# An antibody Fv against a Treponema Se/S carrier-like protein

The target was a putative Se/S carrier protein-like domain-containing protein from Treponema, possibly one domain of it.

Target sequence: MKEYLITFHTHYDSLVCMRAVNKTDNAKTGELTAKLVPVPRSVSSSCGTALKLIFKEGLAFDKDYFSQFDYDAFYYLSEDGKYVEV

Starting Fv, with heavy and light chains each numbered sequentially: VH: QVQLVQSGAEVKKPGASVKVSCRASGYISTSSPLSWVRQAPGQGLEWMGWIRRSYGESDYSQKLQGRVTMTTDTSTNTVYMELRTLQSDDTAVYYCARPPFLLPNILVYSGNDVWGQGTTVTVSS VL: DVVMTQSPLSLPVTLGQPASISCRSSQSLVNNNGNTNLNWFQQGPGQSPRRLIYKVDTLASGVPDRFSGSGSGTDFTLKISRVEAEDVGVYYCMQEKQGRATFGGGTKVEIK

A model of the two together, with the target as the first chain:
Amino acid sequence: MKEYLITFHTHYDSLVCMRAVNKTDNAKTGELTAKLVPVPRSVSSSCGTALKLIFKEGLAFDKDYFSQFDYDAFYYLSEDGKYVEV
Amino acid sequence: QVQLVQSGAEVKKPGASVKVSCRASGYISTSSPLSWVRQAPGQGLEWMGWIRRSYGESDYSQKLQGRVTMTTDTSTNTVYMELRTLQSDDTAVYYCARPPFLLPNILVYSGNDVWGQGTTVTVSS
Amino acid sequence: DVVMTQSPLSLPVTLGQPASISCRSSQSLVNNNGNTNLNWFQQGPGQSPRRLIYKVDTLASGVPDRFSGSGSGTDFTLKISRVEAEDVGVYYCMQEKQGRATFGGGTKVEIK
């Protein structure tokens, strides 16, 4: 499974983004899971909310889709379990 | 490895129908469409339509609307293209393909291009 | 229907020299989410087509970086910085606006 994490400037921005992602056809079919999680401490020492995206290996991900949202940063989860900013 | 394996060559008479199968081996996103593209001898590529397995949703080129039907069998990972009322100018190689078809509301898709080997359909009297 | 017009129809090239292929659409290819789904395909003699470029300028996996795409709106260009013998074949642009695709008429690249 591939995992991406999106951080936001406000909780409101995370909700807007999550609601939009959950309207996508991939989310409706279950090919993409999108849920709000606490920002991992390895990513930020600040409290906050992030959007976690999970989908199968072998699928491509349209990061440009997210340019319409006011997000802070994008991370992917590497094989060694570290979030790497992209 | 994802492969698209198509059914064998067909020879048909004008007015008949042909049904070409395309079986996916390996995982392909069910939200990503599988397209059919044909190429007449010595001619360019012509898009025929697409079908999505997850919704049974399809759309066809305006030229072929009314003559083409695409269906899916999700239990076998197979897509079918049926072309009816064949004419001699339907003689072509028919490809199924998974190009990066970025429909609205698709966020995760099959990124690698996959093409079937092609199916030759010859329409002659 | 979106009409795709390619030029030139035939492009004889010298090995090691640059080549450029133009593709023009009858309407803007920018979709509702700001993406431009303009693709370039190559078909070698006797081969199935293969994708070179998607989203105007993104190289498909395994495509050499001598290929590049550019353009916006209605005007798009495929460039080969140094033509190699394996680059012979027919090149097609293809648009994917509003869930429908159309191909350009093709550009035949051959070594002169």

All structures here were predicted, and every binding outcome was computed from them rather than measured.

## The heavy and light CDR loops

Step 1 combined heavy Arg52→Phe in CDR-H2 with heavy Ile106→Pro in CDR-H3. The predicted verdict on binding: worsened. Neither the start nor the variant had a reliable placement on the target, so contacts offered no explanation. The starting design remained the baseline.

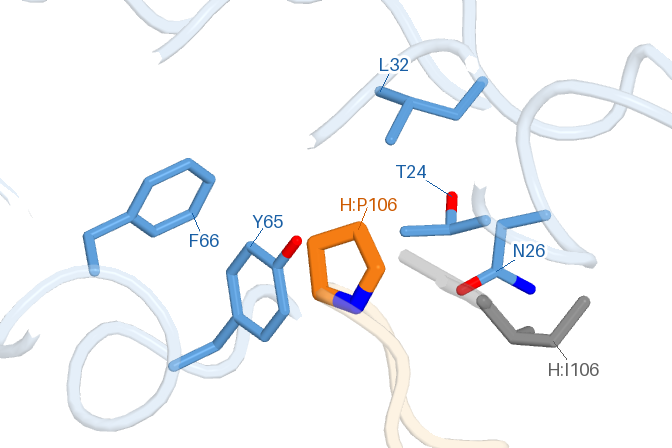
Heavy Ile106→Pro near target Thr24, Asn26 and Tyr65, with the old binder laid onto the new pose (old side chain gray, new orange, target blue). Dashes in these pictures mark polar contacts in a single prediction; only those that persist from model to model count as bonds in the text.

Step 2 paired heavy Tyr109→Leu in CDR-H3 with light Asn35→Arg in CDR-L1. For this binder, the pair was predicted to hinder binding. The pose was still uncertain, neither change could be singled out, and both were dropped.

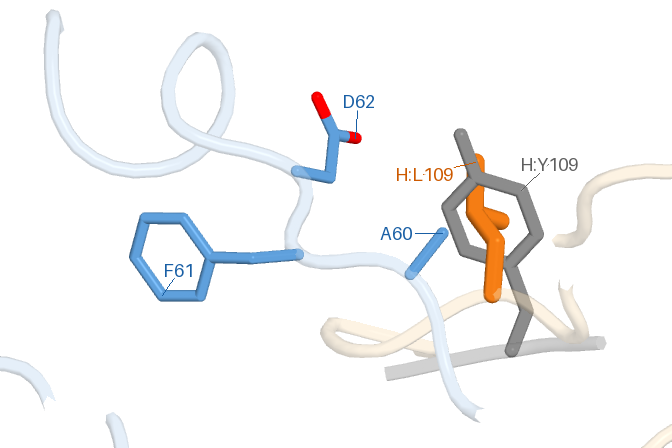
Heavy Tyr109→Leu with target Ala60, Phe61 and Asp62.

Step 3 tested heavy Val108→Leu in CDR-H3. Set against the baseline, the variant was modelled as a roughly equivalent binder. One extra carbon did not settle the pose, and the baseline stood.

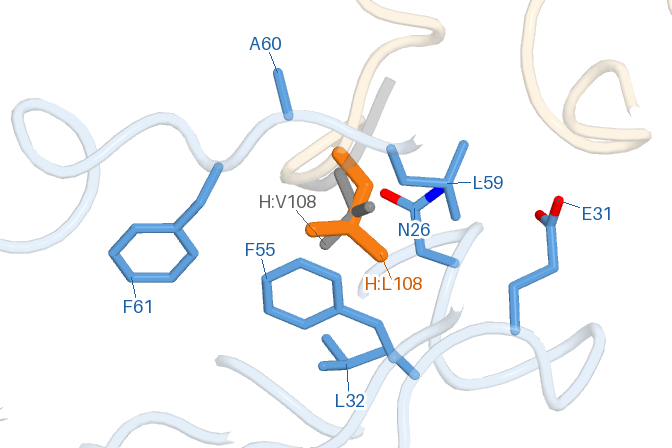
Heavy Val108→Leu near target Asn26, Phe55, Leu59 and Phe61.

## CDR-H1 and the middle of CDR-H3

Step 4 joined heavy Thr30→Ile in CDR-H1 to heavy Val108→Leu. According to the structural model, the pair increased binding, and a credible pose emerged. Heavy Ile30 lay against target Thr29 and Glu31, hydrogen-bonding to the latter through its backbone. Heavy Leu108 nestled against target Asn26, Phe55, Leu59 and Phe61, a largely hydrophobic patch suited to leucine, and made a backbone hydrogen bond to Asn26.

Since Leu108 alone had made little difference, Ile30 apparently tipped the balance, though it was never tested with Val108. Both changes entered the baseline.

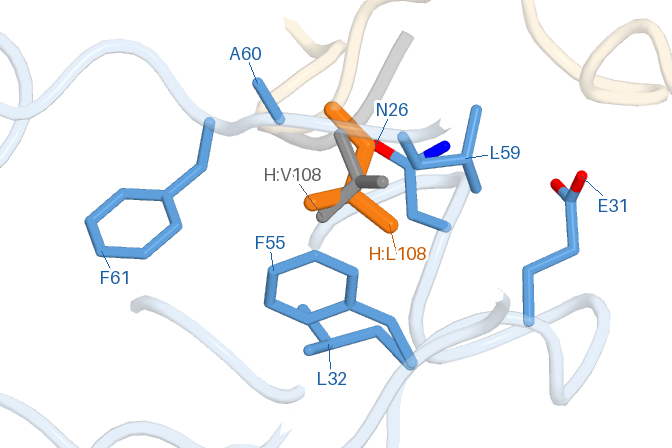
Heavy Val108→Leu among target Asn26, Leu32, Phe55, Leu59 and Phe61.

Step 5 made heavy Ser31→Tyr in CDR-H1. This change was expected to weaken the complex greatly. The serine had hydrogen-bonded to target Glu31, whereas the tyrosine variant had no dependable pose. A bulky ring probably could not fit where the small polar group had sat. Serine stayed.

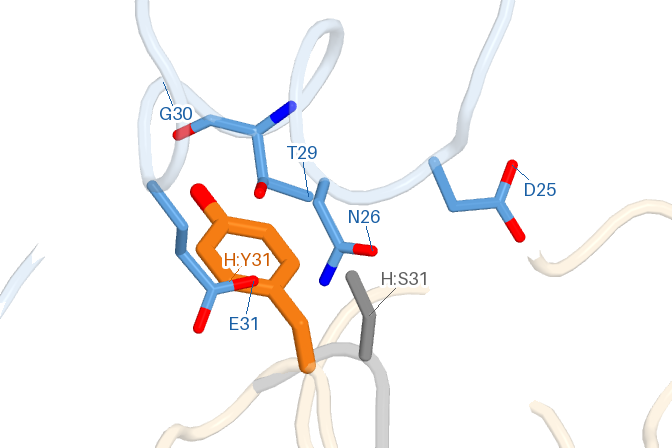
Heavy Ser31→Tyr near target Asp25, Thr29 and Glu31, with the variant laid onto the earlier pose.

Step 6 tried heavy Ile30→Arg. Against the baseline, the variant lost on predicted affinity. Isoleucine's packing on target Thr29 and Glu31 gave way to an uncertain pose. Despite the nearby acid, this spot seemed to prefer a compact hydrophobic group to a long cation, and Ile30 was retained.

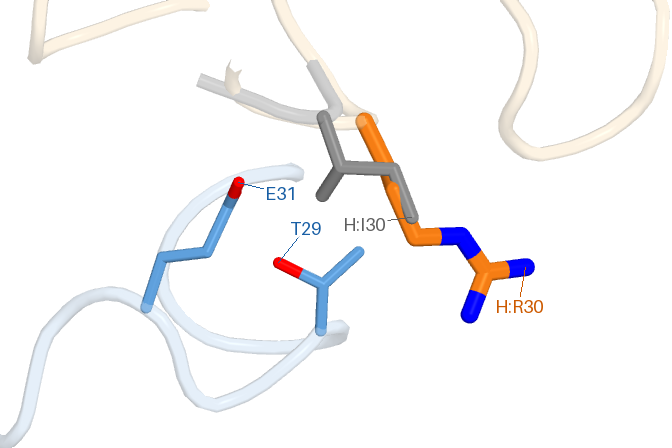
Heavy Ile30→Arg beside target Thr29 and Glu31.

Step 7 combined heavy Leu107→Glu and heavy Tyr109→Thr, both in CDR-H3. The computed verdict on binding: much worse. Leu107 had packed among target Val21, Thr24, Leu32, Phe61, Tyr65 and Phe66, with backbone hydrogen bonds to Asn26 and Asp62. Tyr109 had lain along target Ala60 to Asp62, pairing its backbone with that of Ala60.

The variant could not be placed reliably. Burying a charge among hydrophobic residues was a plausible cause, but the lost aromatic ring may also have mattered. Neither change was kept.

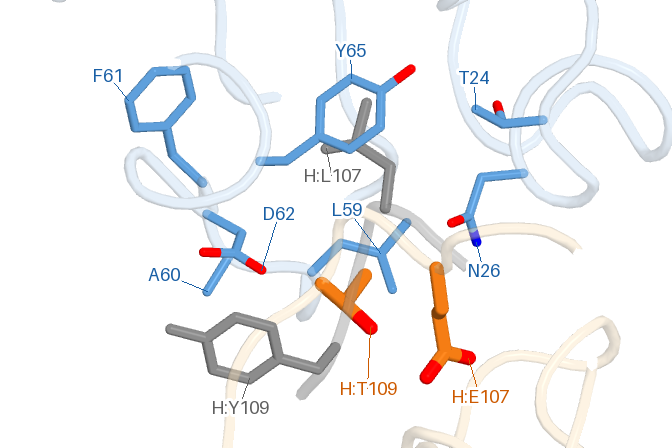
Heavy Leu107→Glu and Tyr109→Thr near target Thr24, Ala60, Phe61, Asp62 and Tyr65.

## The flanks of CDR-H3 and CDR-L1

Step 8 introduced heavy Gly111→Glu in CDR-H3. In this binder, the change was predicted to help binding. Glycine had only grazed target Gly58. Glutamate formed a salt bridge with target Lys2, packed along the Gly58–Ala60 loop and made a main-chain hydrogen bond with Gly58. Heavy Tyr55 also gained contact with target Thr29. The acid apparently reached a complementary charge that glycine had left unused, and this variant became the baseline.

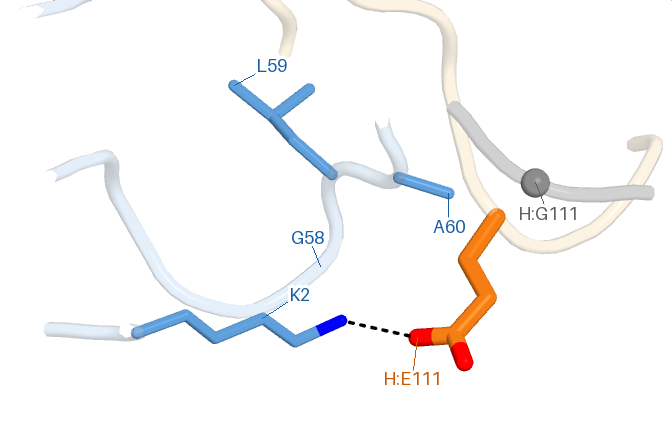
Heavy Gly111→Glu with target Lys2, Gly58, Leu59 and Ala60.

Step 9 tested light Asn35→Ser. Compared with the baseline, the variant was expected to bind about equally well. Asparagine had brushed target Asp62 and Asp64, and serine brushed only Asp64. So marginal a contact probably left little to gain or lose. Asparagine stayed.

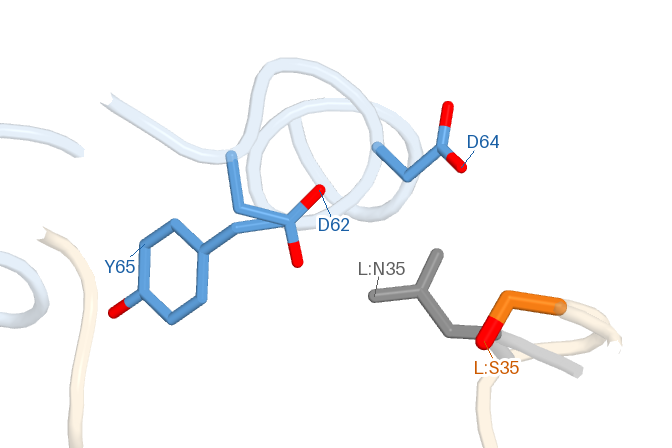
Light Asn35→Ser near target Asp62, Asp64 and Tyr65.

Step 10 made heavy Asn105→Leu in CDR-H3. In the structural model, this decreased binding. Asparagine had hydrogen-bonded to target Asp25 and the backbone of Lys23, while resting against Thr24 and Asp25. Leucine preserved only a main-chain bond with Asp25, and heavy Tyr55 lost touch with target Thr29. This polar edge seemed to suit an amide better than a hydrocarbon, and the change was discarded.

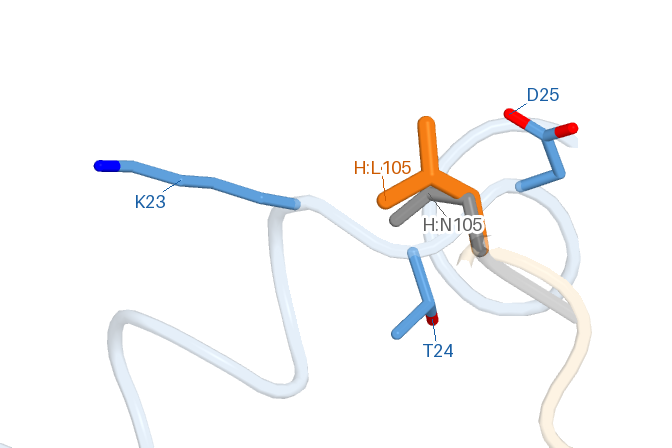
Heavy Asn105→Leu beside target Lys23, Thr24 and Asp25.

Step 11 reversed a charge with heavy Glu111→Arg. The reversal was expected to weaken the complex. The salt bridge gave way to a positive charge close to target Lys2, and of the loop contacts only Ala60 survived. Heavy Ile30, Ser31 and Tyr55 each lost a contact too, suggesting that repulsion had shifted the wider interface. Glu111 was retained.

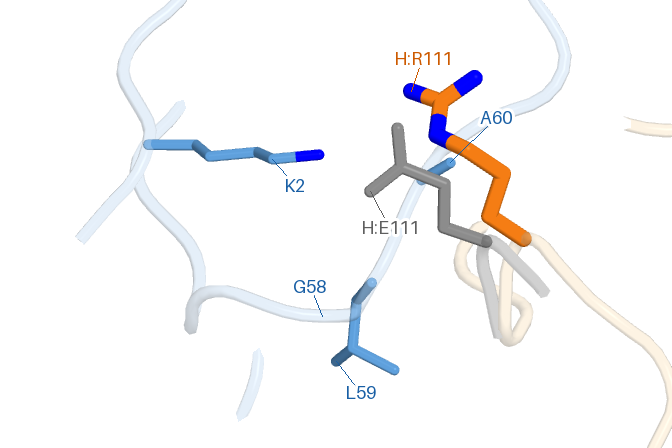
Heavy Glu111→Arg with target Lys2, Gly58, Leu59 and Ala60.

## CDR-H1 and its CDR-H3 partners

Step 12 tried heavy Ser31→Asn. Against the baseline, the variant won on predicted affinity. Serine had made side-chain and backbone hydrogen bonds to target Glu31 alone. Asparagine bonded to both Thr29 and Glu31 and packed against Asp25, although heavy Tyr109 lost its packing on target Ala60 and Asp62. The amide probably offered extra reach without tyrosine's bulk. Asn31 joined the baseline.

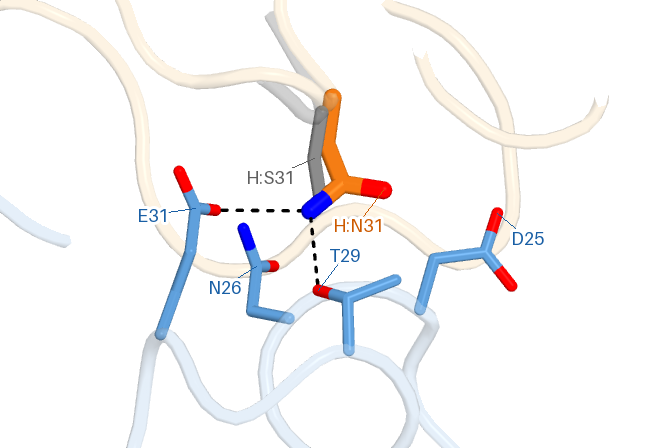
Heavy Ser31→Asn among target Asp25, Asn26, Thr29 and Glu31.

Step 13 paired heavy Asn31→Leu with heavy Leu108→Asn. The modelled verdict on binding: far worse. Asn31 had supplied hydrogen bonds to target Thr29 and Glu31, and Leu108 had packed against target Asn26, Leu32, Phe55 and Phe61. No trustworthy pose remained. The swap put a hydrocarbon at a polar site and an amide at a hydrophobic one, and either mismatch could have been responsible. Both changes were dropped.

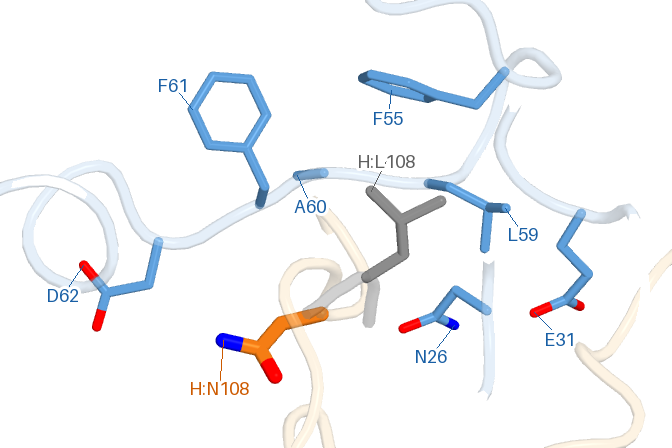
Heavy Leu108→Asn near target Asn26, Phe55, Leu59 and Phe61, with the variant laid onto the earlier pose.

Step 14 made heavy Ser29→Val in CDR-H1. For this binder, the change was predicted to hinder binding severely. Serine had hydrogen-bonded to target Glu31, and with valine the pose became unreliable. The missing hydroxyl, the added branching or both may have disrupted the polar cluster around that acid. Serine stayed.

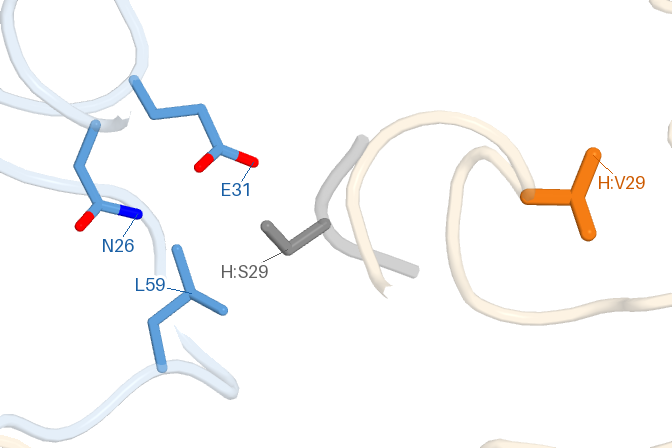
Heavy Ser29→Val near target Asn26, Glu31 and Leu59, with the variant laid onto the earlier pose.

Step 15 combined heavy Ile30→Thr with heavy Ile106→Ser. Set against the baseline, the variant was computed to be a weaker binder. Ile30 had packed on target Thr29 and made a backbone bond to Glu31, while threonine held no consistent contact. Heavy position 106 only skimmed target Asp25 and Asn26 with either side chain.

Elsewhere, heavy Leu108 lost contact with target Leu32, while heavy Asn105 picked up hydrogen bonds to target Lys23 and Asp25. Losing Ile30 fitted the lesson of step 4, but the changes were not separated. Neither was kept.

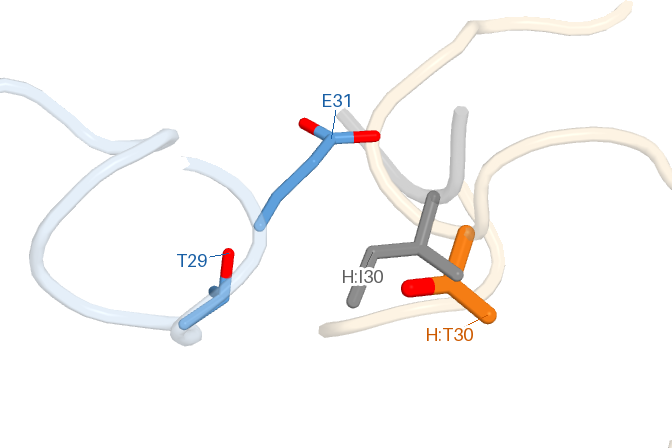
Heavy Ile30→Thr beside target Thr29 and Glu31.

## The whole interface

The best design was the step 12 variant, carrying heavy Thr30→Ile, Ser31→Asn, Val108→Leu and Gly111→Glu. Its predicted binding was far better than the start's, with moderate confidence in the interface.

Final Fv: VH: QVQLVQSGAEVKKPGASVKVSCRASGYISINSPLSWVRQAPGQGLEWMGWIRRSYGESDYSQKLQGRVTMTTDTSTNTVYMELRTLQSDDTAVYYCARPPFLLPNILLYSENDVWGQGTTVTVSS VL: DVVMTQSPLSLPVTLGQPASISCRSSQSLVNNNGNTNLNWFQQGPGQSPRRLIYKVDTLASGVPDRFSGSGSGTDFTLKISRVEAEDVGVYYCMQEKQGRATFGGGTKVEIK

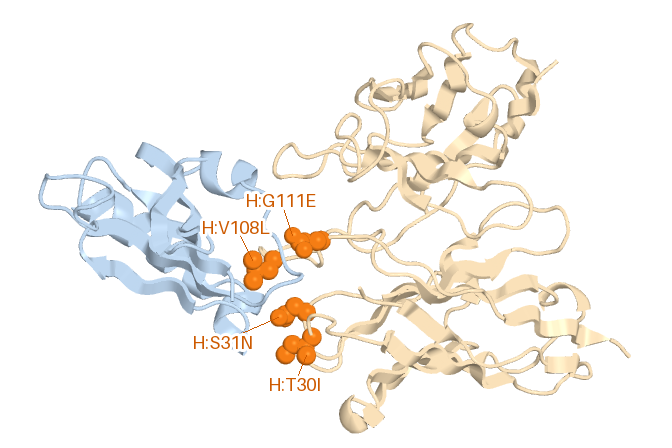
The final complex, with the target pale blue, the binder pale orange and side chains that differ from the start as orange spheres.

The predictions favored a hydrophobic CDR-H3 core. Heavy Leu107 sat against target Val21, Phe61, Tyr65 and Phe66, and heavy Leu108 against Leu32, Phe55 and Phe61. Backbone hydrogen bonds from heavy 105, 107, 108, 109 and 111 fastened the loop to target Asp25, Asn26, Ala60 and Gly58.

Around target Thr29 and Glu31, they favored small hydrogen-bonding side chains at heavy 29 and 31, with a compact hydrophobe at 30. Heavy Tyr27 added another bond to Glu31. Asparagine was preferred to leucine at heavy 105, and an acid at heavy 111 matched target Lys2. Heavy Arg52 and light Lys55 formed further salt bridges with target Asp25 and Asp62, respectively, though neither was tested alone.

The models argued against valine at heavy 29, arginine at heavy 30 and a bulky ring at heavy 31. They also disfavored positive charge facing target Lys2 and, on the evidence of paired changes only, polar or charged replacements for the two core leucines.